The starting design was a 68-residue, three-helix minibinder modelled against segregation and condensation protein B from Fructilactobacillus fructivorans. Every structure and binding outcome described here was computed rather than measured.

Target sequence: MNLMAEIEALLYVSGDAGMTIKQLMKLTSKSESEVQREVDALKKRYASTQFGLCILQNGDIIHMSTKREYADVVQKFVKADDDLLTQSALETLTIIAYKQPVTRIEVDNVRGVNSSISIRNLLTQNLIKVNGEKNEPGKPKLYGTTDLFLSAFNLEKIDDLPELDEGKDPKDYVQIFDDEMKPLEDQ

Starting sequence: PKRLEKFIEKRLKSDNKEIRRLAQELKNAYEGWKKARKSGDKKEAKKLEGRMELLLDTLALAINVAKR

Here is the predicted structure of the unmutated complex.
């Protein structure tokens, strides 16, 4: 069996969640150095301009993604499904984008309603992913955004989350509620 | 204060259906917040502040998508 091809297949089926080096070692029965060597070779192979996909590695987590230079055509695909994004899903996505990594209960607390359906829909649309588990009883899943989310929302990285029209933090509009001006707002 | 009202008025006239819908939700939350403040209902006022914060963040994302 070709180890590079096995890793490629595993990265494809794992999607944006990706796989750790240790997971790849277990599934292929190969050493860390062998797995890392083939991951590096795979990265070089996909670096060719003839491919629309790339291999990304953040620490030990490896995943397959689309290259940024194809964000426009990827956006066309996501836009075809935009009519399916409800306000509930968009609110849920907003919370996850700004507060990730976050559990469903934490999302529910912000929204004041159950977010199970919205999270399921966002997972199905590949706009969010499971980033891990919180280390507490029940081991609740931690959610985060995907590379598709970045493409769909015209962002290069998660730190680029947008500000409102005049370049002001949305919270600047709300912060005035807490100041000495509170009693005068009723006038 | 009036900056928020101007923002709401502008976004209620958006060409984008989702931005208009979010702006209406924000208006409703703002009017509810003013009412809660006037009646001294601090618990409801704080709840609505959190709601408005979420809606403003959601609008920021929706507006960014519309700019293509």
């Amino acid at each position: 069996m070709n180890l590079m091809a096995e890793i490629e297949a595993l990265l494809y089926v794992s999607g944006d969640a990706g796989m750790t080096i240790k997971q790849l070692m277990k599934l292929t029965s190969k050493s860390e150095s062998e797995v890392q060597r083939e991951v590096d070779a795979l990265k070089k192979r996909y670096a060719s301009t003839q491919f629309g996909l790339c291999i990304l590695q953040n620490g030990d987590i490896i995943h397959m993604s689309t290259k940024r230079e194809y964000a426009d055509v990827v956006q066309k695909f996501v836009k075809a499904d935009d009519d399916l994004l409800t306000q509930s899903a968009l609110e849920t996505l907003t919370i996850i984008a700004y507060k990730q990594p976050v559990t469903r209960i934490e999302v529910d607390n912000v929204r004041g309603v159950n977010s199970s359906i919205s999270i399921r829909n966002l997972l199905t649309q590949n706009l969010i992913k499971v980033n891990g588990e919180k280390n507490e009883p029940g081991k609740p899943k931690l959610y985060g955004t995907t590379d598709l989310f970045l493409s769909a929302f015209n962002l290069e990285k998660i730190d680029d989350l947008p500000e409102l029209d005049e370049g002001k933090d949305p919270k600047d509009y709300v912060q005035i509620f807490d100041d000495e001006m509170k009693p005068l707002e009723d006038q | 204060p009036k900056r928020l009202e101007k923002f709401i008025e502008k976004r209620l006239k958006s060409d984008n259906k989702e931005i208009r819908r979010l702006a209406q939700e924000l208006k409703n939350a703002y009017e509810g917040w003013k009412k809660a403040r006037k009646s001294g209902d601090k618990k409801e006022a704080k709840k609505l502040e959190g709601r408005m914060e979420l809606l403003l963040d959601t609008l920021a994302l929706a507006i960014n998508v519309a700019k293509r």

Binder helix 3 lay across the target, with L54, T58 and L61 against the helical face bearing target T94, and A60, N64 and V65 around target F153 and P162. Helix 1 met the long target loop near L164 and Y173, while helix 2 reached target Q87 and F177. Each mutant was made from, and compared with, the best design so far, termed the parent.

## Mutant 1: M52W, T58L

Binder M52 had rested on target F177, while T58 touched target L90 and hydrogen-bonded to T94. Per the model, the pair probably lowered affinity sharply. No reliable pose emerged, so crowding by the larger side chains remained a conjecture.

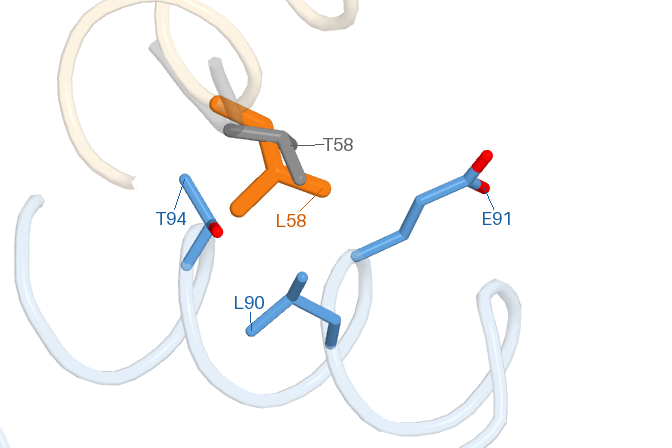
T58L laid onto the parent's pose near target L90, E91 and T94, with the old side chain gray, the new one orange and target residues blue. These views use one predicted model apiece and draw its polar contacts as dashes; a bond that most other predictions lack is treated as absent in the text.

## Mutant 2: F7M, N64H

Binder F7 had contacted target L164, and N64 had touched target P162 and hydrogen-bonded to the F153 backbone. The predicted consequence was greatly strengthened binding, and this mutant became the parent. In a shifted pose, M7 added target E166, H64 added target L155 and a bond to the N154 backbone, and binder R3 paired with target D172. The imidazole may have suited the exposed loop backbone, although neither mutation was tested alone.

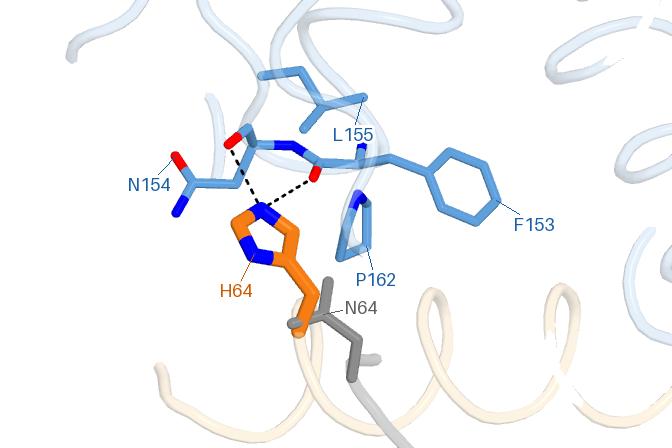
N64H beside target F153, N154, L155 and P162.

## Mutant 3: P1M, V65Q

Binder P1 had grazed target I176, and V65 had leaned on target F153. The mutant was predicted to preserve affinity and was not retained. M1 found no lasting partner, whereas Q65 added target K79 and a hydrogen bond to the A152 backbone. These extra contacts brought no evident net benefit.

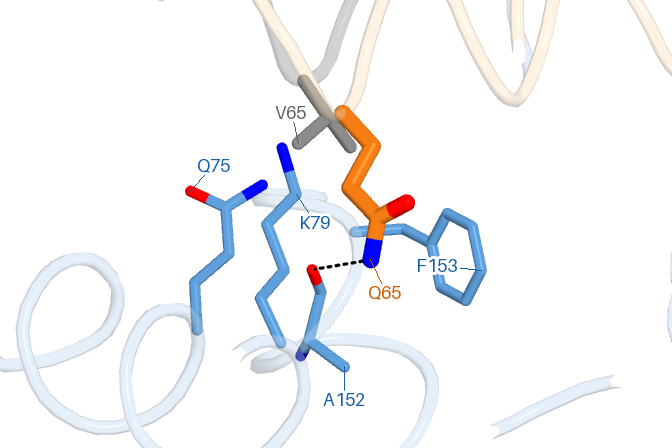
V65Q among target Q75, K79, A152 and F153.

## Mutant 4: R3K, T58V, I63V

Binder R3 had engaged target D165, E166 and D172, T58 had hydrogen-bonded to target T94, and I63 had touched target L164. Versus the parent, the mutant was predicted to bind about equally well, and the parent stood. The pose moved and K3 turned to target Y173, while both valines kept their predecessors' neighbours. New contacts with target M181 may have offset the lost polar bonds.

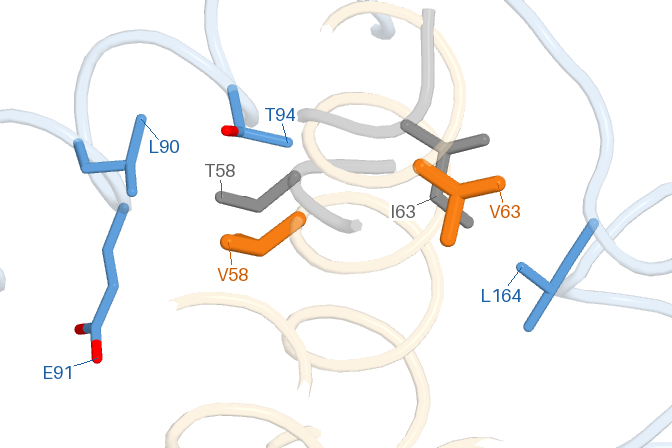
T58V and I63V with target L90, E91, T94 and L164.

## Mutant 5: P1W, L55I

Binder P1 and L55 had only brushed target I176 and E91, respectively. In this mutant, the binder's modelled hold on the target was weaker. Neither replacement made a steady contact, and the loss of such marginal interactions hardly explained the decline.

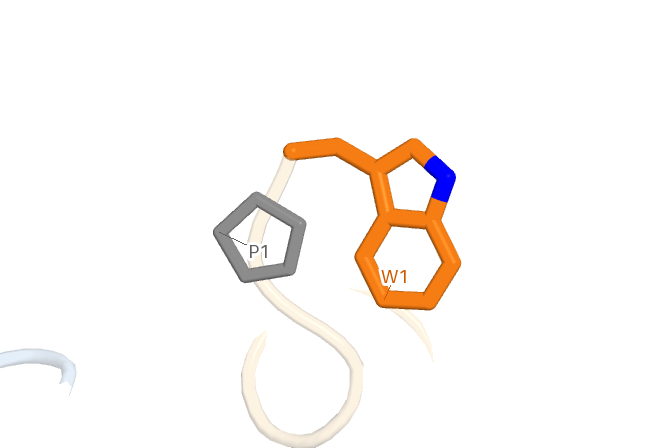
P1W, with the old binder laid onto the new pose and no target residue near enough to draw.

## Mutant 6: L22T, R37I

Binder L22 had lacked a stable partner in the parent, while R37 formed a salt bridge with target D178. According to the model, the pair probably boosted affinity, and both mutations were carried forward. I37 gave up the bridge, but T22 hydrogen-bonded to target Q87, and binder R21 to the target L85 backbone. A small hydroxyl side chain plausibly suited this polar edge better than leucine, though its contribution was not isolated.

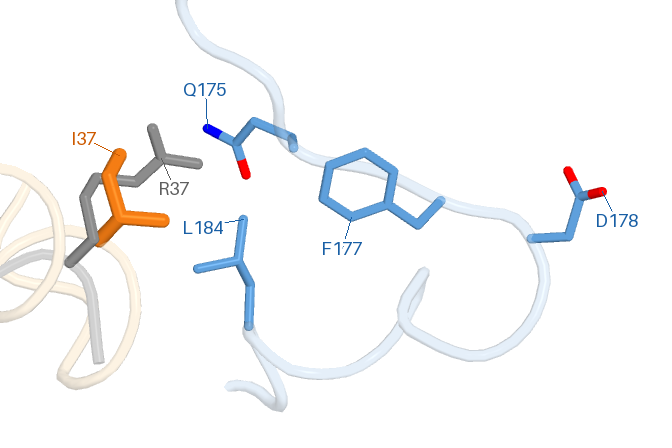
R37I near target Q175, F177, D178 and L184.

## Mutant 7: R3K, T58V

Binder R3 had touched target E166 and paired with D172, and T58 still hydrogen-bonded to target T94. The computed consequence was weakened binding. The pose shifted, K3 merely skimmed target Y173, and V58 packed in place without a hydroxyl to offer. Losing both polar bonds may have mattered, yet mutant 4 had tolerated these mutations, suggesting a dependence on the surrounding sequence.

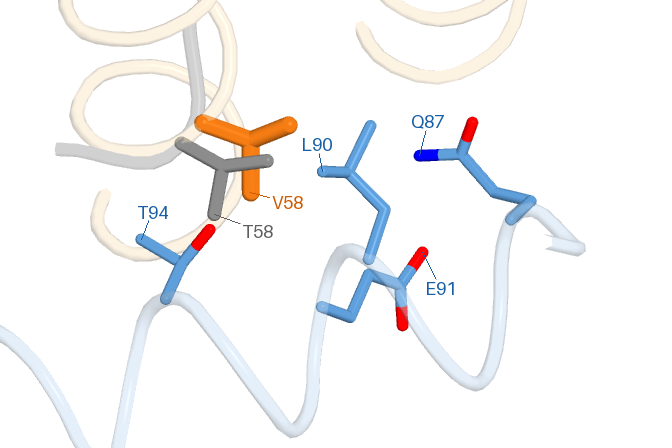
T58V against target Q87, L90, E91 and T94.

## Mutant 8: E18I, R68L

Binder E18 had lain against target L84 and L90, and R68 had just reached target N154. The prediction classed this mutant as strongly affinity-lowering. I18 moved to target L85, and L68 settled on target F153 and N154. These contacts did not account for so large a loss.

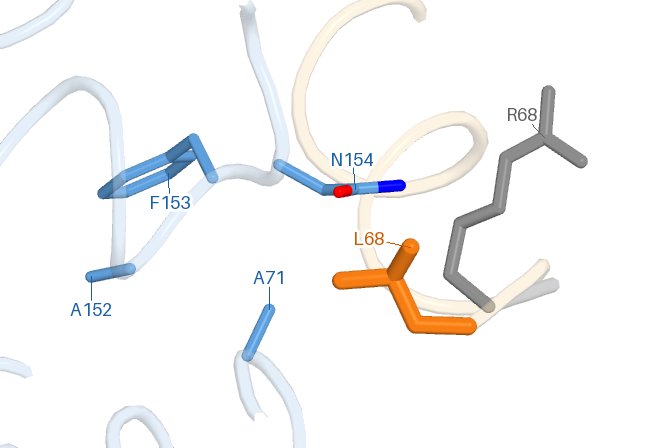
R68L near target A71, A152, F153 and N154.

## Mutant 9: T58V, L61E

Binder T58 had contacted target L90 and T94, while L61 nestled among target F149, F153 and P162. Relative to the parent, the mutant was expected to bind far worse. It could not be placed with confidence. Since T58V had appeared in less damaging combinations, burial of a carboxylate in a hydrophobic pocket was the likelier cause.

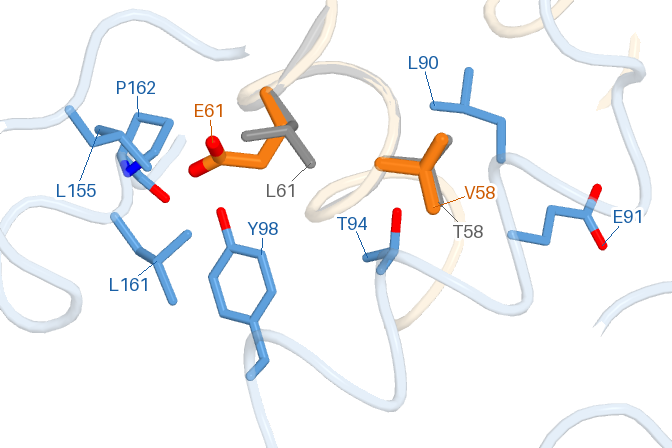
L61E and T58V laid onto the parent's pose, with target L90, E91, T94, Y98, L155, L161 and P162.

## Mutant 10: L56F, A60M, R68Q

Binder L56 had touched target G167 and K168, A60 had fitted against target P162 to L164, and R68 had grazed target N154. The mutant's predicted hold was much weaker. F56 met target Y173, M60 met target P162 and F177, and Q68 stayed by target N154. Added bulk probably disturbed the fit against the loop, since the pose shifted and helix 1 lost target E166.

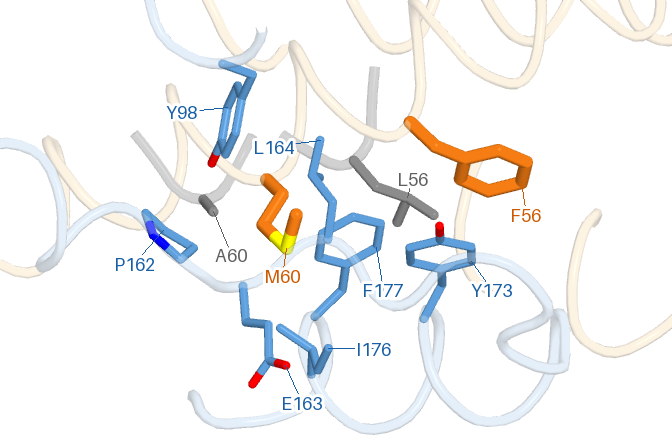
A60M and L56F with target Y98, P162, E163, L164, Y173, I176 and F177.

## Mutant 11: R3K, L61I

Binder R3 had bridged to target D172, and L61 had occupied the pocket lined by target F149. Per the model, these mutations probably lowered affinity. In an altered pose, K3 lost the bridge, and I61 exchanged target F149 for T94 and Y98. The β-branched isoleucine may have fitted less well, although R3K could have contributed.

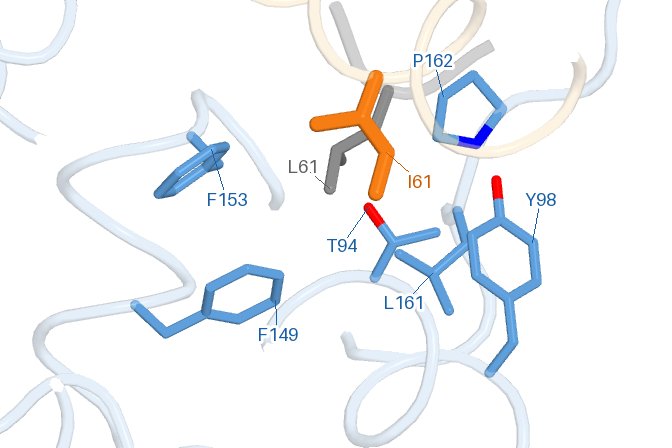
L61I among target T94, Y98, F149, F153, L161 and P162.

## Mutant 12: R21E, I37K, K38E

Binder R21 had hydrogen-bonded to target Q87 and the L85 backbone, I37 had no steady partner, and K38 had brushed target E185. Weakened binding was the predicted result. The pose moved, E21 scarcely reached target Q87, and K37 and E38 made no lasting contact. Glutamate's inability to replace arginine as a hydrogen-bond donor offered a likely explanation.

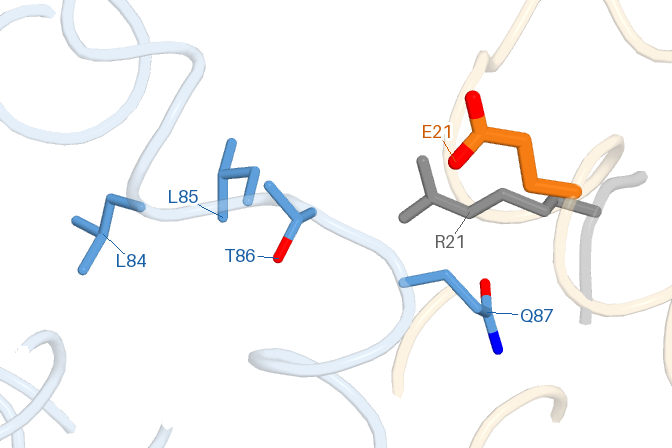
R21E beside target L84, L85, T86 and Q87.

## Mutant 13: I37M, S39T, L55F

Of these binder residues, only L55 had made a steady contact, with target E91. The mutant was computed to be affinity-lowering. F55 kept that contact, M37 reached target F177, and T39 remained free. Helix 2 lost hydrogen bonds to target L85 and Q87, perhaps because the aromatic ring crowded this edge of the interface.

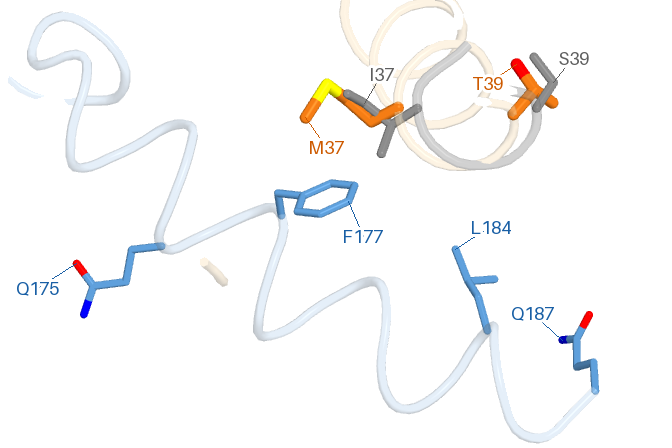
I37M and S39T near target Q175, F177, L184 and Q187.

## Mutant 14: R21L, I37V, A60Y

Binder R21 had engaged target L85 to Q87, I37 had been free, and A60 had abutted target P162 to L164. Compared with the parent, the mutant was modelled as binding far worse. L21 lost the hydrogen bonds, V37 stayed free, and Y60 reached target F177 and E180 in a shifted pose. Together with mutant 10, this suggested little room at position 60.

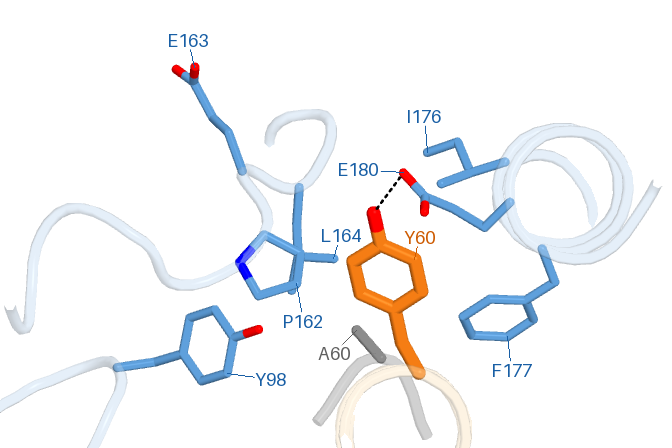
A60Y with target Y98, P162, E163, L164, I176, F177 and E180.

## Mutant 15: L4N, I37T, L55M

Binder L4 had rested on target G167 and Y173, and L55 on target E91, while I37 was unengaged. The binder's computed hold became much weaker. N4 retained only target Y173, T37 found no partner, and M55 stayed on target E91. As the pose shifted, binder L59 lost target L164. The polar asparagine may have loosened hydrophobic packing against the loop.

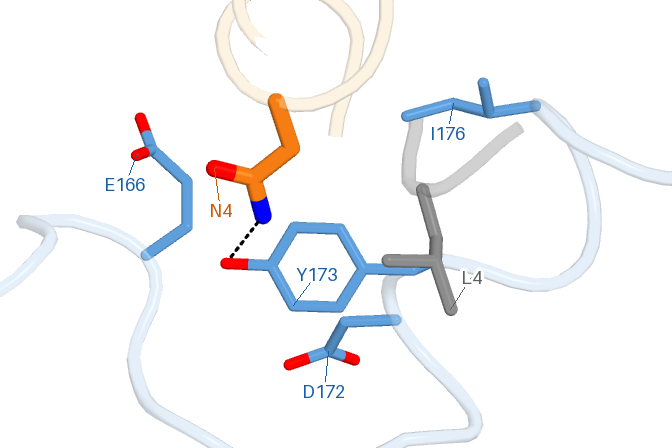
L4N near target E166, D172, Y173 and I176, with the old binder laid onto the new pose.

## Mutant 16: R51N, D57Q, H64F

Binder R51 and D57 had formed salt bridges with target E91 and K168, respectively, and H64 had bonded to the target backbone at F153 and N154. The model indicated a probable steep fall in affinity. No dependable pose was obtained. Removing two complementary charges and the ring's hydrogen-bonding capacity together presumably cost helix 3 too many polar anchors.

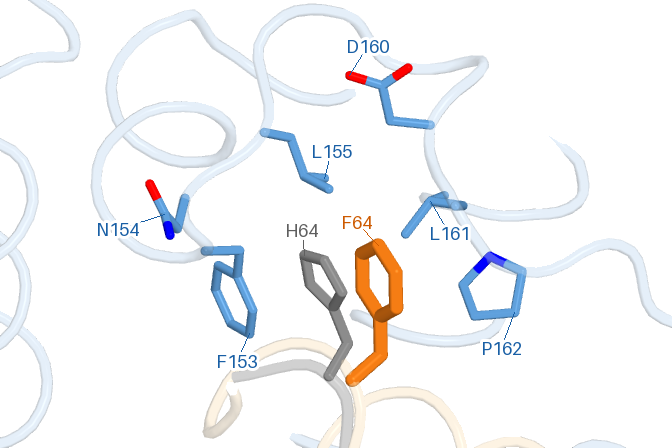
H64F among target F153, N154, L155, D160, L161 and P162.

## Mutant 17: K2T, I37M, V65A

Binder K2 and I37 had lacked steady partners, while V65 touched target K79 and F153. The expected consequence was strengthened binding, and this mutant became the parent. T2 hydrogen-bonded to the target D172 backbone and touched Y173, M37 met target I176, and A65 kept target F153. Binder E18 gained a salt bridge to target K79, while D57 lost its own. Closer engagement of the loop by the binder's N terminus may have helped, though the three effects were inseparable.

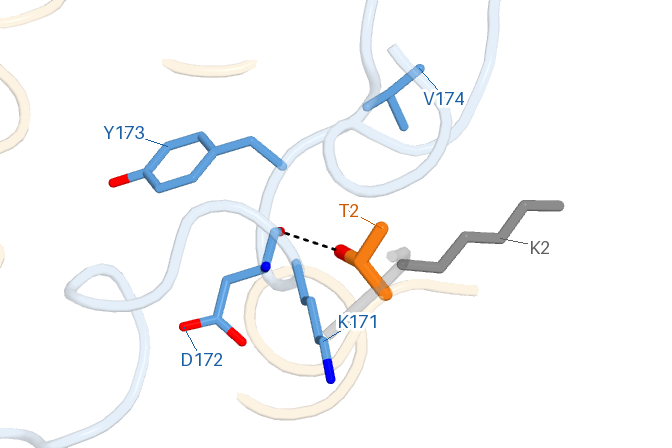
K2T beside target K171, D172, Y173 and V174.

## Mutant 18: R3K, H64Q

Binder R3 had engaged target D165, E166 and D172, and H64 had bonded to the target N154 backbone. The mutant was predicted to be affinity-preserving, and the parent was kept. K3 stayed against target E166 and D172 without the salt bridge, while Q64 maintained the backbone bond. An amide apparently could stand in for the imidazole here.

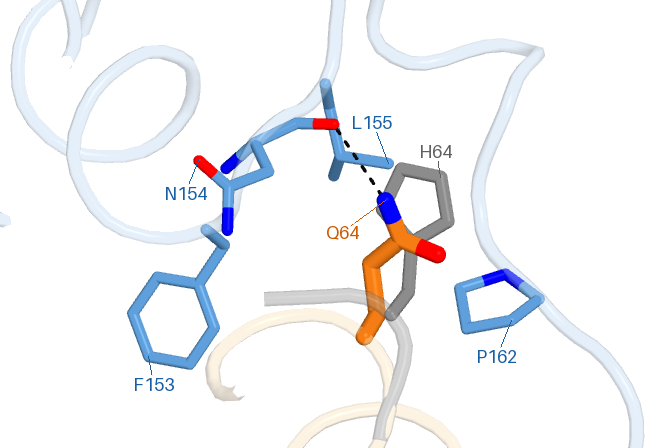
H64Q beside target F153, N154, L155 and P162.

## The resulting design and the target's preferences

Mutant 17 was the best design overall, with a confidently modelled interface and far better predicted binding than the start. It carried K2T, F7M, L22T, R37M, N64H and V65A.

Final sequence: PTRLEKMIEKRLKSDNKEIRRTAQELKNAYEGWKKAMKSGDKKEAKKLEGRMELLLDTLALAIHAAKR

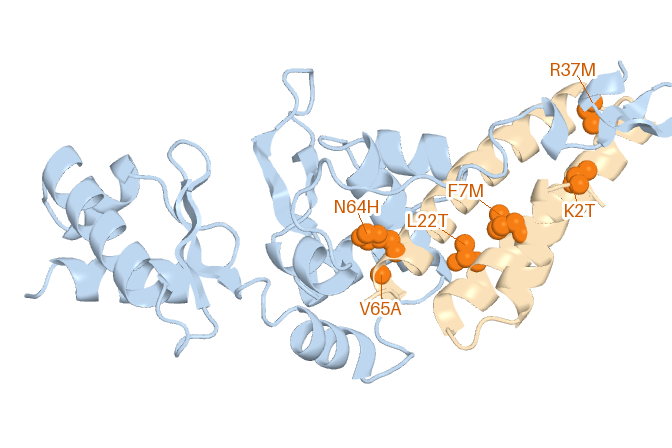
The final complex, with the target pale blue, the binder pale orange and side chains that differ from the start as orange spheres.

Because mutations always came in groups, preferences at single positions remained inferences. On binder helix 3, the predictions favored leucine at 61 against target F149 and F153, a small residue at 60 against target P162 to L164, and a hydrogen-bond donor such as histidine or glutamine at 64. Threonine was the safest choice at 58, opposite target T94.

On the flanks, they favored binder R21 and T22 as hydrogen-bonding partners for target L85 to Q87. Along the target loop from D165 to Y173, they favored binder T2, hydrophobic L4 and M7, and arginine at 3, where lysine was only sometimes tolerated. Predicted losses accompanied bulk at 58 or 60, charge at 61, a polar residue at 4, replacement of E18, R21 or L55, and removal of several polar anchors from helix 3 at once.